# Side-chain replacements in a nanobody against a helix-turn-helix protein

The target is a helix-turn-helix protein from Pseudomonadota.

Target sequence: MIRFKLRELMQEKAFREGRRIPYDEVSQATEISRTTLSKMVNQRGYNTTTDNLSRLCKFFGCSLGELAEYVEME

Starting nanobody, numbered sequentially along the chain: ELQLVESGGGLVQAGGSLTVSCAASGFTVSDYYMHWSRQAPGKERELVATIYDNGYPTYADTVKGRFTISRDNAKNTLYLQMNSLKPEDTAMYYCARIIGRGRPPYYWGQGTQVTVSG

A model of the two together, with the target as the first chain:
């Protein structure tokens, strides 16, 4: 399944910028709903669009591999 | 070639207002995330405001409610309107473009000095 490293990226951005990065900011900047962002953080194997992945990569300034990883099924 | 040229800085009394500008060339400002940062003598650079490519603005807590980031796409120019200025706002102000990857890969201009006297 695919796991999204969204929480890790948000934490790294917060550290670099010395501030909280609220989900509302991510949602407004990417035009991805808060509900979708929450599911990407909390649900392994959550299905999303490649457009959402592209928007998140732009927001964080990251590659797709920095945003997502393959996780072996348990 | 990429250039960012800040202007509009100067001396202003506390409580006053000032707008600084950043003229960009070599790229379209509305395609990128743009920032204003500032650096006072002996201090580290501080992020002041961001405008995302869709126009959504964010602000540092120290300037929220007093500063407004904006852009004029026809002039390819970024602005920072600063109201209710305080001596603590004295700094060199820089505009920047995020290149990507989330590390400090900003292109910076020379900056414009803002000095707020009490």
């Amino acid at each position: 399944m695919i796991r999204f490293k969204l929480r890790e990226l948000m934490q790294e951005k917060a550290f670099r910028e010395g501030r909280r990065i609220p989900y509302d900011e991510v949602s407004q900047a990417t035009e991805i709903s808060r509900t979708t962002l929450s599911k990407m953080v909390n649900q392994r194997g959550y299905n999303t669009t490649t457009d959402n992945l592209s928007r998140l990569c732009k927001f964080f300034g990251c590659s797709l591999g920095e945003l997502a990883e393959y996780v072996e099924m348990e | 070639e990429l250039q960012l040229v800040e202007s509009g800085g100067g001396l202003v009394q506390a409580g006053g207002s000032l707008t600084v500008s950043c003229a960009a060339s070599g790229f379209t400002v509305s395609d990128y995330y743009m920032h204003w940062s500032r650096q006072a003598p002996g201090k580290e650079r501080e992020l002041v405001a961001t405008i995302y490519d869709n126009g959504y603005p964010t602000y540092a807590d120290t300037v929220k409610g007093r500063f407004t980031i904006s852009r004029d796409n026809a002039k390819n120019t970024l602005y920072l309107q600063m109201n209710s200025l305080k001596p603590e706002d004295t700094a060199m102000y820089y505009c920047a473009r995020i290149i990507g990857r989330g590390r400090p890969p900003y292109y910076w201009g020379q900056g414009t000095q803002v000095t707020v006297s009490g």

All structures and outcomes here are computed predictions, and none is an experimental measurement.

## Y52F

In the binder's CDR2, Y52 hydrogen-bonds to target E25 and rests against target E25, A29 and F59. What happens when Y52F keeps the ring and removes the hydroxyl?

Predicted affinity decreases sharply, and the starting design remains the running best. The variant has no reliably modelled binding position. Since only the hydroxyl differs, its bond to E25 is probably an important anchor.

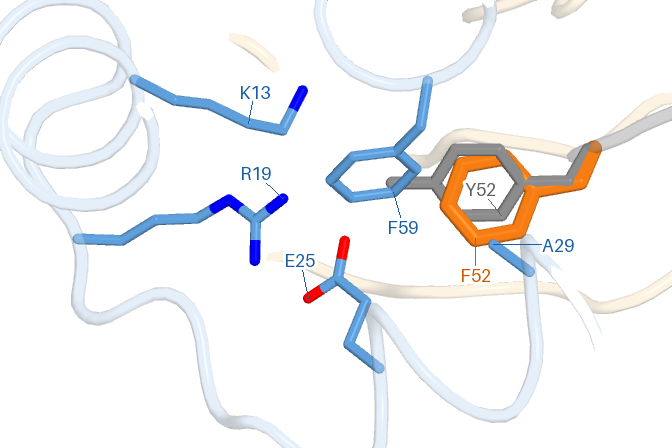
Y52F overlaid on the earlier pose, with the old side chain gray, the new one orange, and target K13, R19, E25, A29 and F59 blue. In every panel, a dashed line is a polar contact in that particular model; the text goes by what most predictions agree on, which may be fewer bonds.

## N54K

Binder N54, also in CDR2, hydrogen-bonds to target E31 and the backbone of target Q28. How does N54K, which brings a positive charge, compare?

It ranks far worse and is dropped. The complex is too uncertain to show new contacts. Lysine could in principle pair with glutamate, but its long chain probably cannot reproduce the close hydrogen bonds of the short amide.

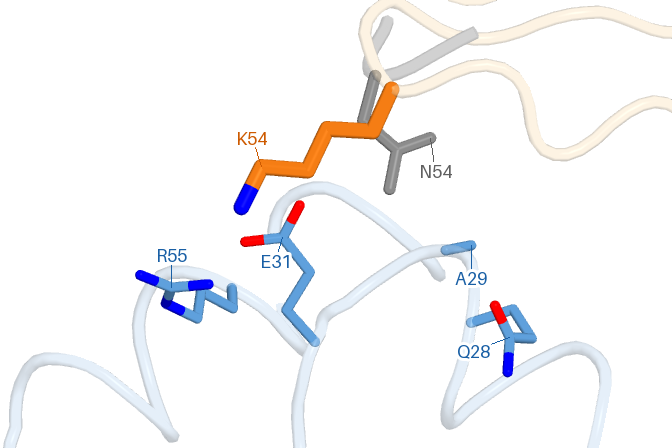
N54K overlaid on the earlier pose, with target Q28, A29, E31 and R55.

## D31Q

Binder D31 in CDR1 only grazes target K58. What is the effect of D31Q, a longer, neutral replacement?

The predicted effect is strongly negative, so aspartate stays. No dependable arrangement of the two proteins emerges. Lost attraction to K58 may contribute, but so faint a contact does not explain so large a drop.

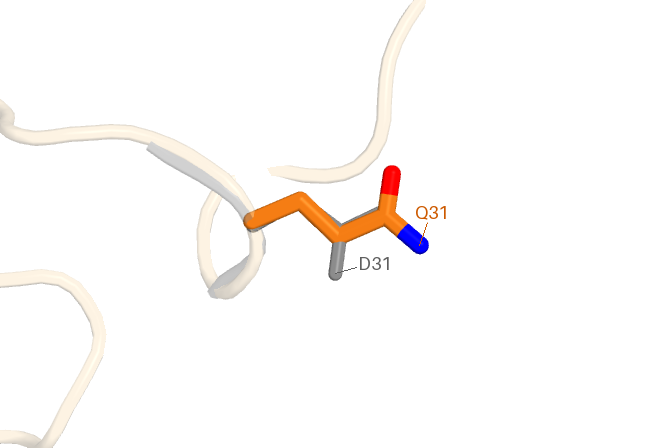
D31Q overlaid on the earlier pose, with no target residue near enough to draw.

## T58V

Binder T58 in CDR2 lies against target E25. How does the design respond when T58V exchanges its hydroxyl for a methyl group?

Predicted affinity increases, and this variant becomes the running best. V58 touches the same glutamate. The two side chains are similar in shape, so the likely advantage is a fully nonpolar surface against the hydrocarbon stem of E25.

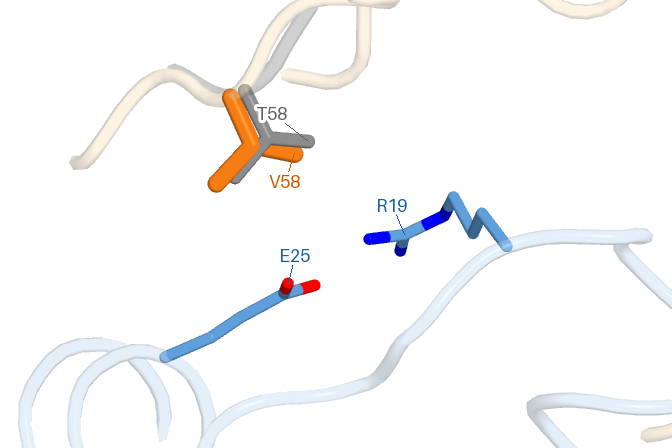
T58V beside target R19 and E25.

## V58D

Binder V58 now supplies that contact with target E25. What follows from placing a carboxylate there with V58D?

The variant underperforms in silico by a wide margin, and valine is kept. The binder cannot be placed on the target with any certainty. Repulsion between aspartate and E25, along with the loss of nonpolar contact, is a plausible cause.

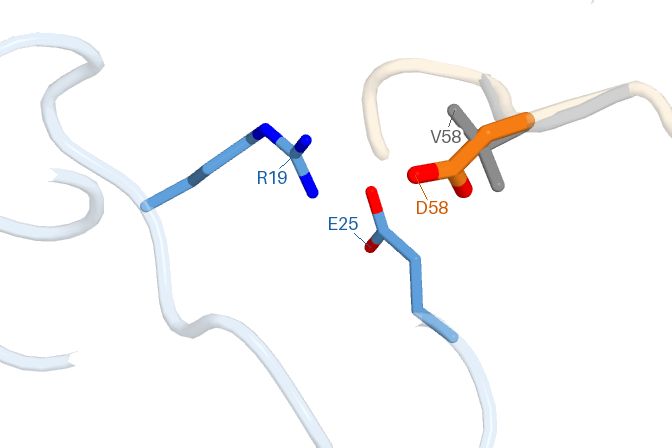
V58D overlaid on the earlier pose, with target R19 and E25.

## Y33E

The ring of binder Y33 in CDR1 leans on target K58 and F59. Where does Y33E rank, with an acid in place of the aromatic group?

It ranks far better and becomes the running best. E33 forms a salt bridge with target K13, although it also sits near the negative charge of target E17. Elsewhere, binder H35 meets E17, and binder N54 gains contact with target A29 and a hydrogen bond to its backbone. Binder D31 loses a backbone hydrogen bond to K58. The new charge pair and the accompanying adjustments probably outweigh what is given up.

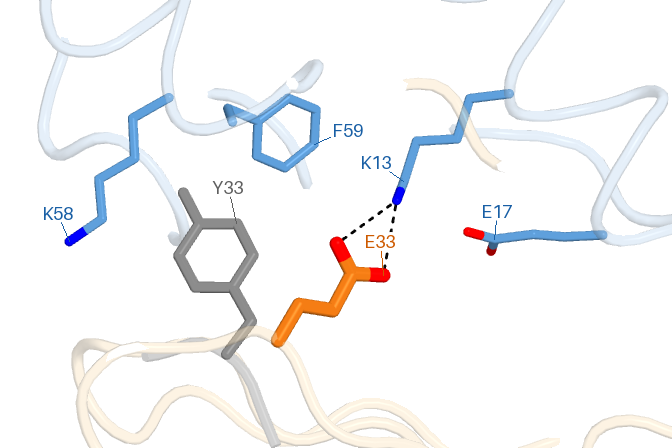
Y33E among target K13, E17, K58 and F59.

## N54V

Binder N54 now touches target A29 and hydrogen-bonds to target E31 and the backbone at Q28 and A29. How does the nonpolar replacement N54V fare?

Predicted affinity decreases, so asparagine stays. Valine still touches A29 but makes none of those hydrogen bonds. Binder Y52 gains a hydrogen bond to target R19, while binder H35 loses contact with target E17. This site appears to need polar partners that valine cannot offer.

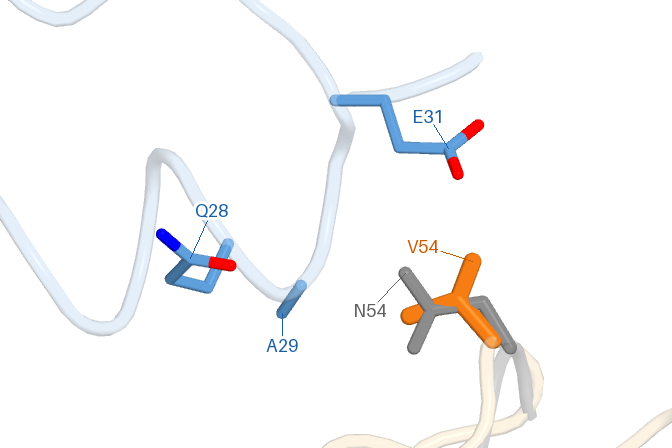
N54V with target Q28, A29 and E31.

## V58R

Binder V58 presents an uncharged surface to target E25. What does V58R do, offering that glutamate an opposite charge?

The predicted effect is negative, and the running best keeps valine. R58 touches E25 and forms a salt bridge with it, but also approaches the positive target R19. That repulsion, and the cost of ordering a flexible side chain, may exceed the benefit. Valine ranks above threonine and both charged replacements here.

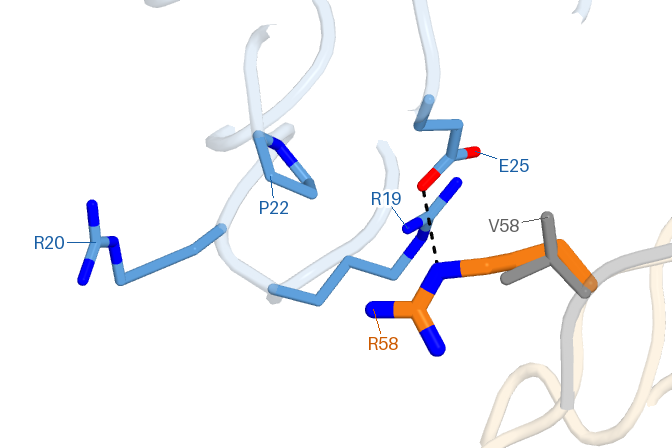
V58R with target R19, R20, P22 and E25.

## G102S

Binder G102 in CDR3 makes only glancing contact with target R16. Does adding a small polar side chain through G102S matter?

The ranking is essentially unchanged, and glycine is retained. Serine finds no lasting partner on the target, while neighbouring binder R101 comes near the similarly charged R16. The loop seems to accommodate serine without gaining from it.

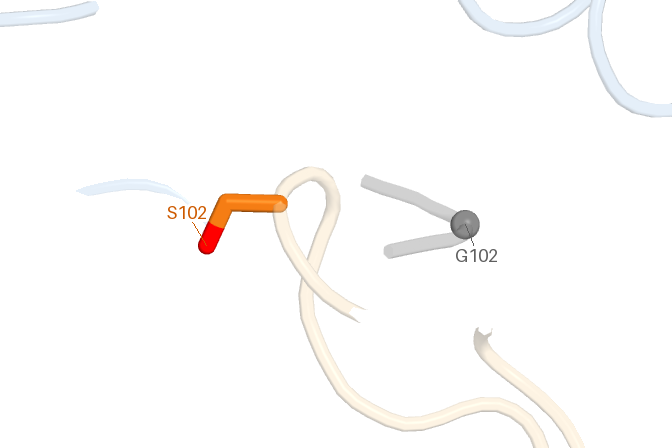
G102S with the old binder overlaid on the new pose and no target residue within drawing distance.

## N54S

The amide of binder N54 bonds to target E31 and the backbone of target Q28 and A29. What happens with N54S, which is polar but shorter?

Predicted affinity decreases steeply, and the variant is set aside. Serine keeps the contact and backbone hydrogen bond with A29 but loses the bonds to Q28 and E31. Together with lysine and valine, this suggests that the site needs asparagine's particular reach and bonding geometry. The contacts do not explain why serine costs more than valine.

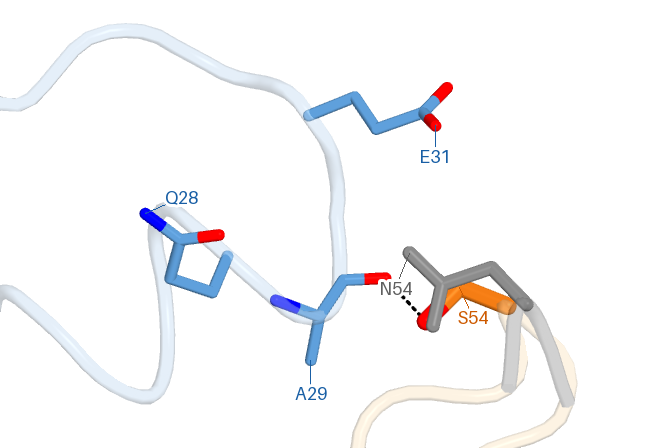
N54S with target Q28, A29 and E31.

## R101M

Binder R101 in CDR3 forms salt bridges with target E12 and E66, touches target L9 and C62, and shares a backbone hydrogen bond with target F60. How does the uncharged R101M compare?

It ranks about level, and arginine stays. Methionine lies against L9 and E12, without the salt bridges or the backbone bond. Exposed salt bridges often contribute little because water competes for the charges, so nonpolar contact may be enough to compensate.

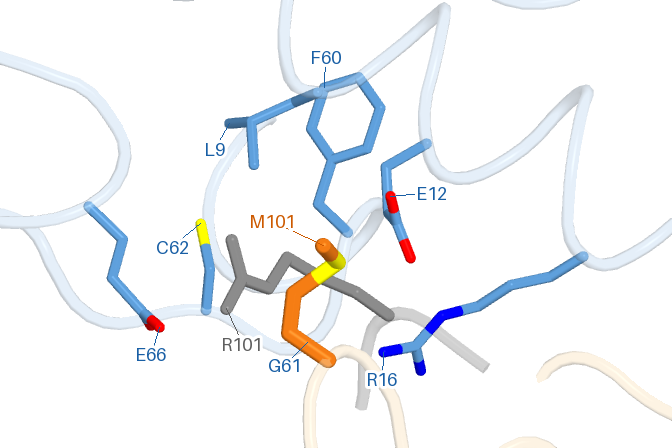
R101M with target L9, E12, R16, F60, G61, C62 and E66.

## P104D

Binder P104 in CDR3 has no consistent contact with the target. What comes of P104D, which trades its rigid ring for an acid?

The predicted effect is neutral, so proline remains. Aspartate also stays unengaged. Binder R101 gains contact with target G61, and binder P105 and Y106 with target R16, but these additions apparently bring little net benefit.

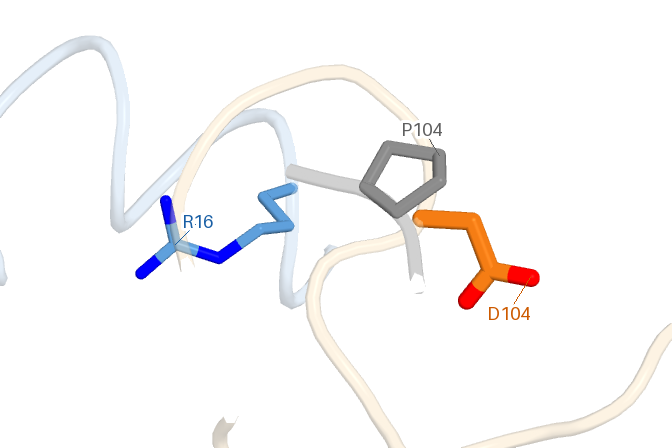
P104D with target R16.

## G100S

Binder G100 in CDR3 brushes target F60 and G61. How does G100S, with its less flexible backbone, affect the design?

Predicted affinity holds roughly steady, and the replacement is not carried forward. S100 makes a backbone-to-backbone hydrogen bond with G61. That bond may simply replace one with water, leaving the balance much as it is with glycine.

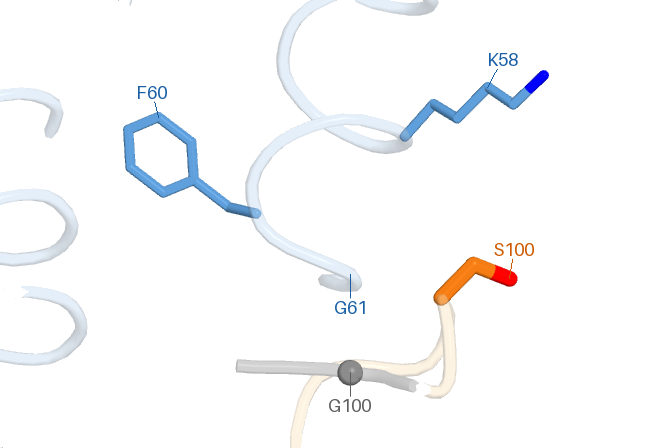
G100S near target K58, F60 and G61.

## I98F

Binder I98 in CDR3 makes no sustained contact with the target. What is the result of introducing a larger, aromatic side chain with I98F?

The variant outperforms the running best in silico and takes its place. F98 settles against target R16, F60 and G61. Binder D31 regains its backbone hydrogen bond to target K58, binder Y52 bonds to target K13, and binder R101 touches G61, while binder H35 parts from target E17. The ring probably fills space that isoleucine cannot reach, and the shifts elsewhere may also help.

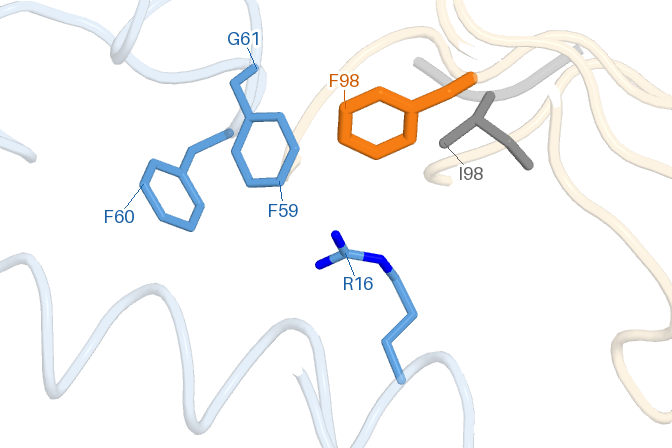
I98F with target R16, F59, F60 and G61.

## G100N

With F98 in place, binder G100 only skims target G61. What does an amide side chain do here, in G100N?

The variant performs about equally in silico, and glycine is kept. N100 makes fuller contact with G61, and binder R101 adds close contact with target E66. As with serine, a little more contact at this position seems to count for little.

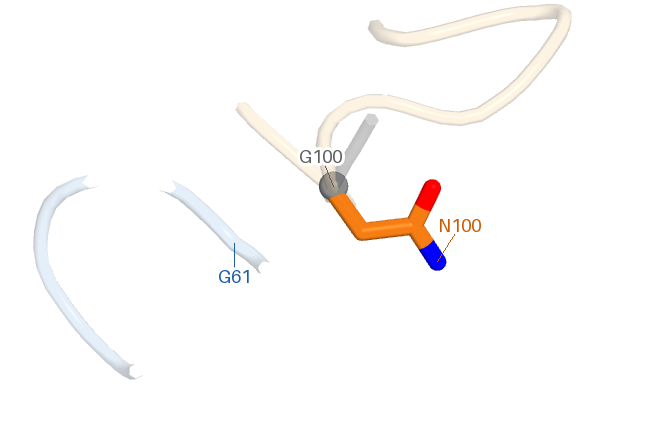
G100N beside target G61.

## D31R

Binder D31 in CDR1 hydrogen-bonds to target K58 through its backbone. What happens when D31R reverses the side chain's charge?

The ranking hardly moves, and aspartate stays. R31 preserves the backbone bond, while binder R101 loses its close fit against target G61. A backbone bond can survive a change of side chain, yet D31Q ranks far worse in the starting design. The improved interface may be more forgiving, but the contacts do not settle the difference.

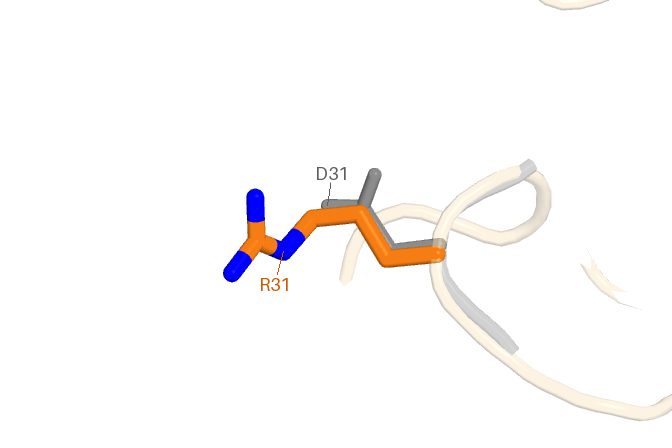
D31R, with no target residue close enough to show.

## Y33E+T58V+I98F

The best design overall carries Y33E+T58V+I98F. It ranks far better than the start, and its interface is predicted with confidence.

Final sequence: ELQLVESGGGLVQAGGSLTVSCAASGFTVSDYEMHWSRQAPGKERELVATIYDNGYPVYADTVKGRFTISRDNAKNTLYLQMNSLKPEDTAMYYCARFIGRGRPPYYWGQGTQVTVSG

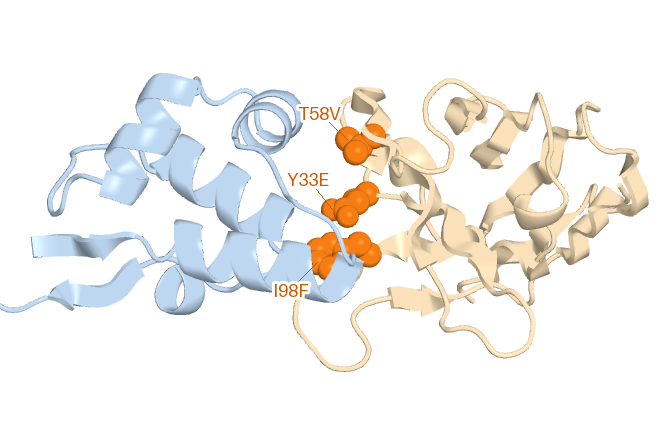
The final complex, with the target pale blue, the binder pale orange and the side chains of Y33E+T58V+I98F as orange spheres.

## What this target wants from a binder

The predictions favor precise hydrogen bonding in CDR2. Binder position 52 needs tyrosine, which bonds to target K13 and E25. Position 54 needs asparagine, which spans target E31 and the Q28 backbone. At position 58, small, nonpolar valine suits the contact with target E25. Binder D53 also pairs with target K58, and binder Y56 lies against target E25 and Q28, though no variant tests either.

In the other loops, the predictions favor glutamate at binder position 33, opposite target K13, and an aromatic ring at 98, against target R16, F60 and G61. Binder positions 100, 101, 102 and 104 tolerate the replacements tried without improving, even when contacts are added. Position 31 calls for caution because its two replacements, made in different designs, fare so differently.

For predicted affinity, the changes to avoid in the binder are removing the hydroxyl at 52, replacing the amide at 54, and putting either charge at 58, where target E25 and R19 both lie nearby.